# Designing an antibody Fv against a subtilisin inhibitor domain

The target is a subtilisin inhibitor domain-containing protein from Thermomonosporaceae.

Target sequence: MRGLRSATTLAMVAAALSVTAAPAALADSGRLTLGIRWHDTGVTETVTLSCDPVGGTHPDAADACADLAKADGDITRIPPANAVCVAVYEPVTAYASGTWNGRSVYFSKVCTNDACADVATGGNVFHF

Starting Fv, with each chain numbered sequentially: VH: QITLKESGPTLVKPTQTLTLTCTVSGFSLLSFKVHWIRQPPGKALEWLGVILKQGETYYNAAFMSRLTITKDNSKNQVVLTMNNMDPVDTATYYCARQRKPLVHFDYWGQGTLVTVSS VL: DIQMTQSPSSLSASVGDRVTITCKASQDIYSLLAWYQQKPGKAPKLLIYDASIRRTGVPDRFSGSGYGTDFTFTISSLQPEDIATYFCQQYLTKQITFGQGTKLEIK

Every structure here is computed, and every verdict on binding comes from a predicted score for the interface rather than from a measurement.

## The target's E45 strand and V86 loop

Heavy-chain L52 rests against target E45, so what happens with the replacement L52H? The mutant scores below the starting design, which remains the baseline for comparison. Histidine touches target V43 and E45 and adds a hydrogen bond to E45. That bond may not repay the cost of taking a polar ring out of water.

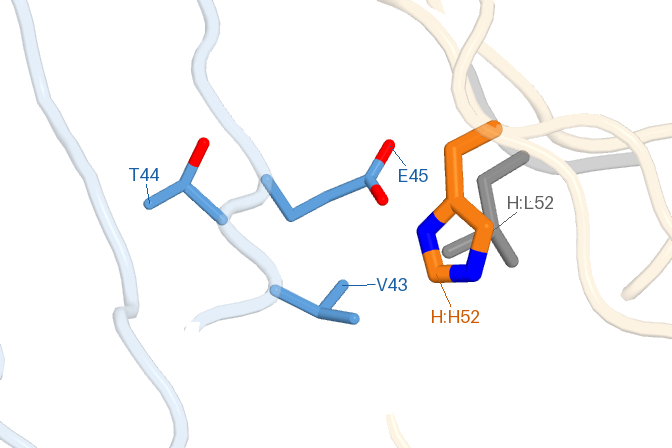
Heavy-chain L52H beside target V43, T44 and E45, with the old side chain gray, the new one orange and the target's residues blue. Only one of the repeated predictions is pictured each time, with dashes for its possible hydrogen bonds; some don't hold up in repeat predictions, and the text doesn't count them.

How does light-chain L32F fare, where leucine lies against target V86? The modelled interface deteriorates sharply. Phenylalanine still meets V86, while heavy-chain K53 loses its packing against target E45. These small differences do not explain so large a drop.

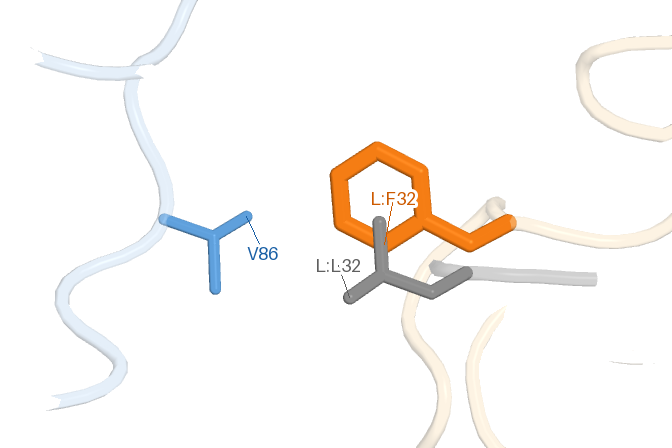
Light-chain L32F next to target V86.

Light-chain Y30 covers target V86 and V88, so what does removing its hydroxyl with Y30F do? This mutant scores below the baseline. The ring still touches both valines, and the contacts leave the hydroxyl's contribution unexplained.

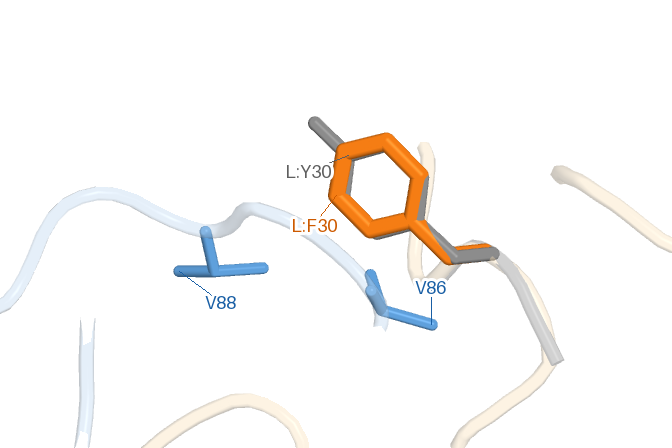
Light-chain Y30F with target V86 and V88.

What follows from heavy-chain E56N, at a glutamate that leans on target V43? The modelled interface improves, and the mutant becomes the baseline. Asparagine keeps the V43 contact. The likely benefit is the removal of a negative charge near a target strand that carries its own acid, E45.

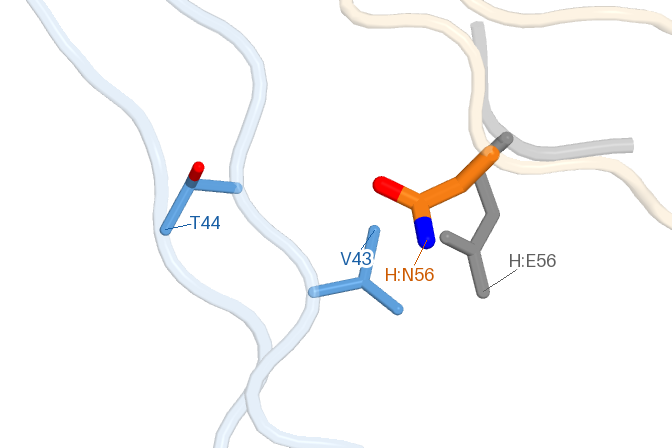
Heavy-chain E56N beside target V43 and T44.

## Heavy-chain CDR1 and the target's T57 loop

Heavy-chain S31 hydrogen-bonds to the backbone of target T57, so how does the longer polar side chain of S31Q perform? It scores far below the baseline. The antibody can no longer be placed reliably on the target, leaving no new contacts to interpret. A close approach to the target backbone may require a side chain as short as serine.

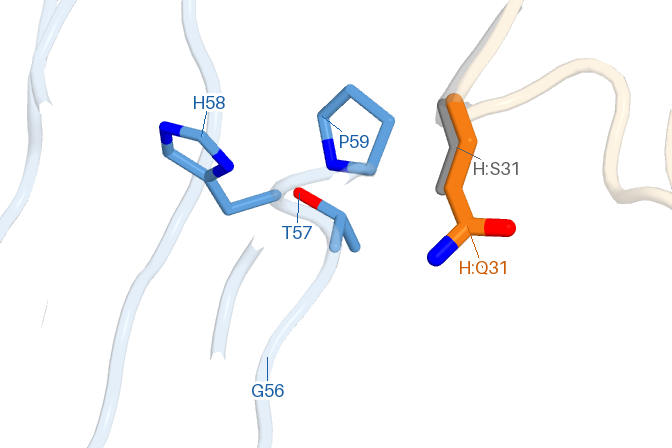
Heavy-chain S31Q near target G56, T57, H58 and P59.

What if heavy-chain S31V, at that same bond to target T57, is paired with heavy-chain P101Y, at a proline touching target H127? The modelled interface deteriorates greatly, and the arrangement of the complex becomes uncertain. Valine has no hydroxyl to offer, and tyrosine is much bulkier than proline, so either replacement could be responsible.

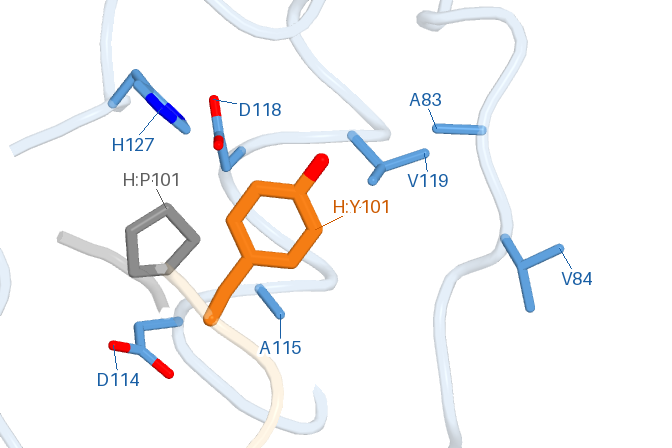
Heavy-chain P101Y among target residues including D114, A115, D118 and H127.

How does heavy-chain S31R do alongside heavy-chain Q54S, given that S31 bonds to target T57 and Q54 to both the backbone and side chain of target T46? The pair scores far below the baseline, with no dependable binding orientation predicted. Arginine may crowd the T57 loop, and serine may fall short of T46, but their effects cannot be separated.

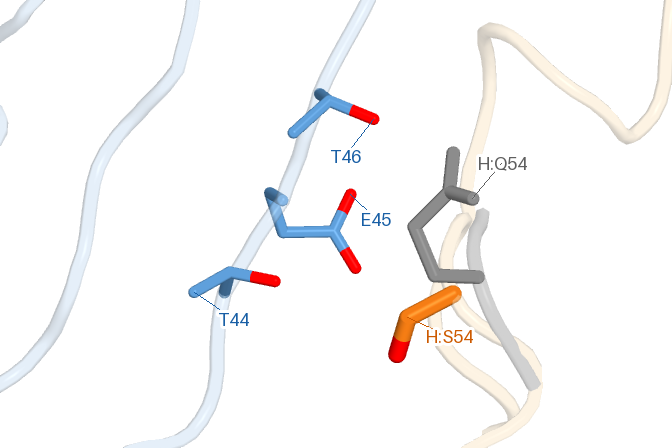
Heavy-chain Q54S, laid onto the earlier design's pose, with target T44, E45 and T46.

And what of heavy-chain S31N alone, which offers target T57 a small amide in place of serine's hydroxyl? Again the modelled interface deteriorates severely, and no trustworthy placement emerges. Since even this modest enlargement fares badly, the site probably depends on serine's particular size and hydrogen-bond geometry. S31 stays.

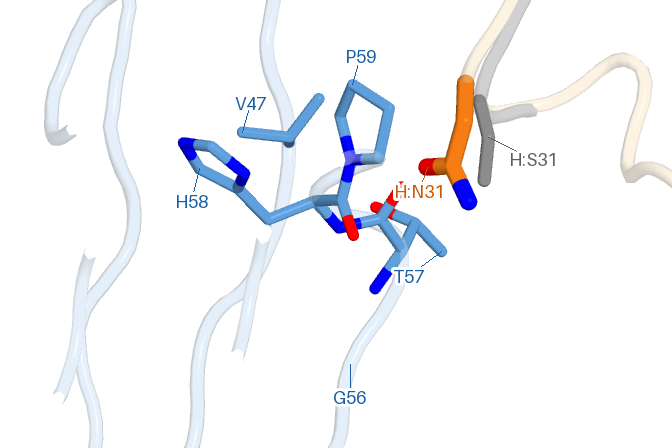
Heavy-chain S31N, overlaid on the earlier design's pose, near target V47, T57 and P59.

## The target's C-terminus and the surfaces around it

Heavy-chain K100 packs against target F128 and makes a backbone hydrogen bond to target H127, so what comes of deleting its side chain with K100G? The mutant scores far above the baseline and takes its place, carrying N56 along.

Glycine only grazes H127 and F128, but other heavy-chain residues adjust. K53 now lies against target F128 and hydrogen-bonds to its backbone, and Q54 gains a backbone hydrogen bond to target E45, although K33 stops packing against E45. Removing bulk, or allowing the loop to bend differently, plausibly lets the neighbouring loop settle closer to the target.

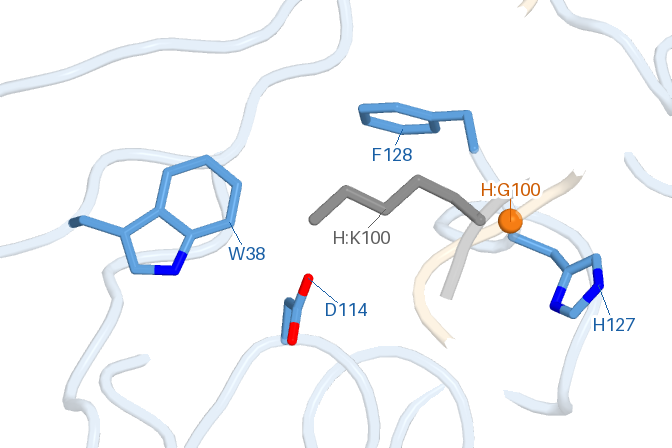
Heavy-chain K100G with target W38, D114, H127 and F128.

What is the effect of combining heavy-chain L52V and light-chain L32I, at leucines that touch target E45 and V86 respectively? The modelled interface deteriorates. Both new residues keep those partners, and heavy-chain K33 gains a salt bridge to E45, but heavy-chain K53 loses its packing and backbone bond with E45 and its hydrogen bond to target F128. Side chains that branch nearer the backbone may disturb the fit, though neither replacement can be singled out.

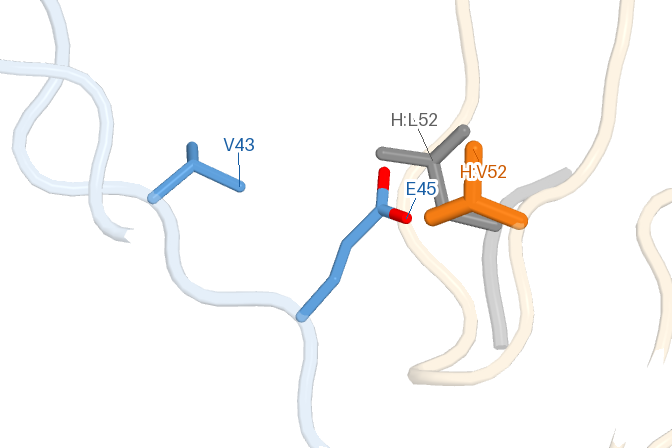
Heavy-chain L52V beside target V43 and E45.

Heavy-chain P101 now nestles among target D114, A115, D118 and H127, so how does a second glycine, P101G, compare? It scores far below the baseline. Glycine merely brushes target D114 and F128. Elsewhere on the heavy chain, L102 leaves target A115, K53 loses its bond to F128, and Q54 loses its backbone bond to target E45. Proline probably supplies both a compact packing surface and a stiffness that positions its neighbours.

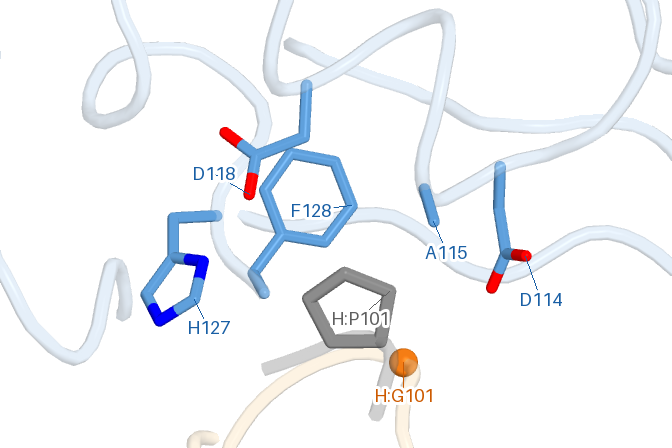
Heavy-chain P101G with target D114, A115, D118, H127 and F128.

What does heavy-chain Q54Y do to a glutamine that contacts target E45 and hydrogen-bonds to the backbone and side chain of target T46? The modelled interface deteriorates steeply. Tyrosine preserves the backbone bond to E45 but only rests against T46, and heavy-chain K53 loses its bond to target F128. Aromatic packing appears to be a poor substitute for an amide that can both donate and accept hydrogen bonds along this strand.

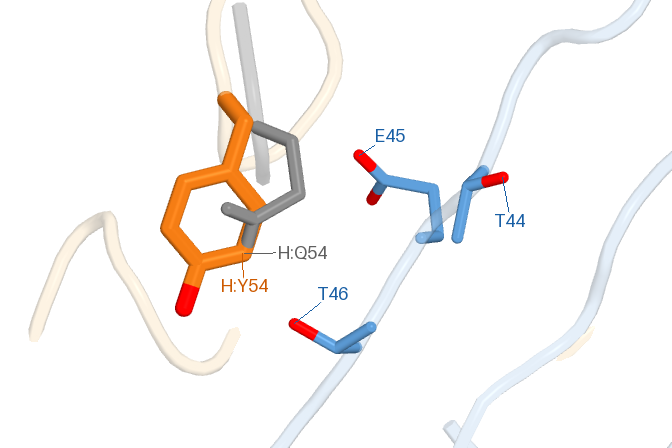
Heavy-chain Q54Y alongside target T44, E45 and T46.

Heavy-chain Y58 skims target T41 and V43, while light-chain L32 sits against target V86, so what happens with heavy-chain Y58L plus light-chain L32Y? The mutant scores about level with the baseline, and neither replacement is kept. L58 makes no lasting target contact, whereas Y32 packs against V86 and hydrogen-bonds to its backbone. That bond, unavailable to phenylalanine, may make a ring acceptable here, or the two replacements may offset each other.

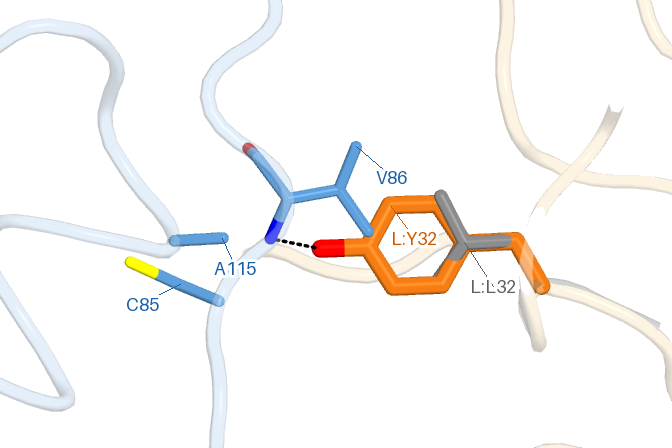
Light-chain L32Y near target C85, V86 and A115.

## Heavy-chain CDR3 and its neighbours

With heavy-chain G100 in only faint contact with target H127 and F128, how does the hydrophobic replacement G100L fare? It scores far below the baseline. Leucine recovers lysine's backbone bond to H127 and its contact with F128, and light-chain Y30 picks up target V88. However, heavy-chain K53 loses its bond to F128, and heavy-chain P101 comes away from target A115 and D118. Lysine and leucine both trail glycine, which suggests that the difficulty is bulk or backbone freedom more than charge.

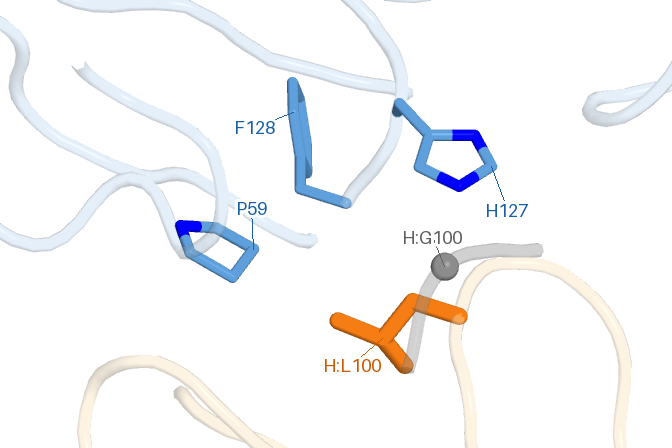
Heavy-chain G100L with target P59, H127 and F128.

What about heavy-chain P101D with heavy-chain L102W, where proline contacts target D114, A115, D118 and H127, and leucine contacts A115? The modelled interface deteriorates greatly, and the antibody shifts on the target. Aspartate lands close to the likewise negative D118, while tryptophan hardly reaches A115. Charge repulsion is a likely contributor, though the loss of proline and the size of tryptophan may also matter.

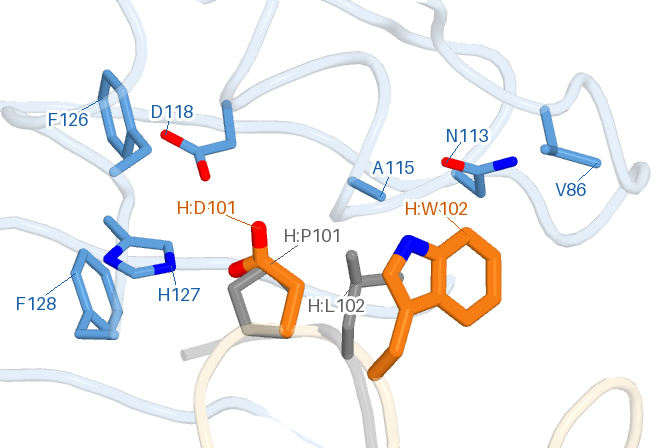
Heavy-chain P101D and L102W among target residues including A115, D118 and H127.

Heavy-chain K53 touches target E45, V47 and F128, with a salt bridge to E45 and hydrogen bonds to E45 and F128, while heavy-chain R99 forms a salt bridge with target D60. What results from K53L and R99H together? The modelled interface improves, and both replacements join the baseline.

L53 retains the backbone bond to E45 and packs against E45 and F128. H99 hydrogen-bonds to D60 and fits against target P59, D60 and H127, while heavy-chain K33 now bonds to the backbone of F128. The new packing and hydrogen bonds may outweigh the lost salt bridges, but the gain can only be assigned to the pair.

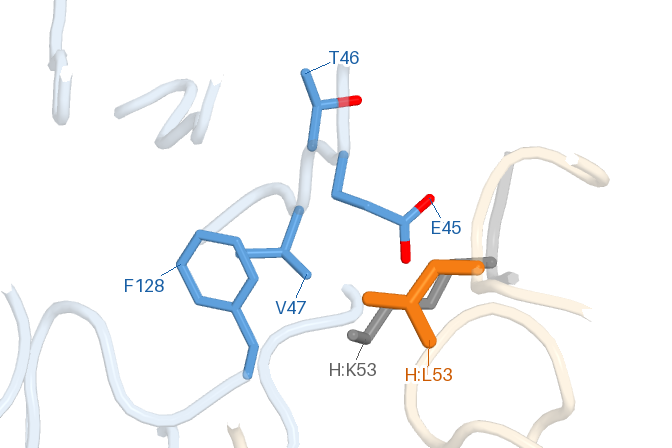
Heavy-chain K53L beside target E45, T46, V47 and F128.

## The interface as a whole

The best design overall carries heavy-chain K53L, E56N, R99H and K100G, with the light chain unchanged. It scores far above the starting design, and its interface is predicted with confidence.

Final sequence: VH: QITLKESGPTLVKPTQTLTLTCTVSGFSLLSFKVHWIRQPPGKALEWLGVILLQGNTYYNAAFMSRLTITKDNSKNQVVLTMNNMDPVDTATYYCARQHGPLVHFDYWGQGTLVTVSS VL: DIQMTQSPSSLSASVGDRVTITCKASQDIYSLLAWYQQKPGKAPKLLIYDASIRRTGVPDRFSGSGYGTDFTFTISSLQPEDIATYFCQQYLTKQITFGQGTKLEIK

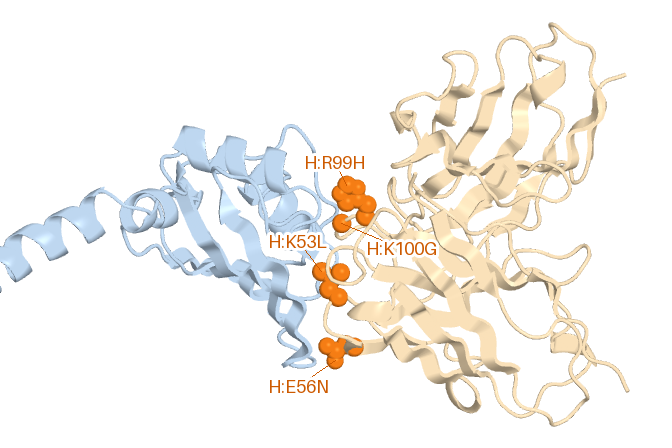
The whole final complex, with the target pale blue, the binder pale orange and the side chains that differ from the start shown as orange spheres.

Against this target, the predictions favor precise polar contacts from the heavy chain: a small serine at 31 for the backbone of target T57, and glutamine at 54 for target E45 and T46. Along the same target strand, they prefer heavy-chain leucine at 52 and neutral asparagine at 56. In heavy-chain CDR3, they favor glycine at 100 followed by proline at 101, which packs against target D114, A115, D118 and H127, with L102 alongside. Heavy-chain L53 and H99 are favored as a pair, and light-chain Y30 and L32 provide suitable packing for target V86.

The predictions argue against larger side chains at heavy-chain 31 or 100, an aromatic ring at heavy-chain 54, phenylalanine at light-chain 30 or 32, and giving up heavy-chain P101, probably including for an acid facing target D118. They also warn against judging a replacement by its own contacts, since a bond gained in one loop can come at the cost of the fit in another.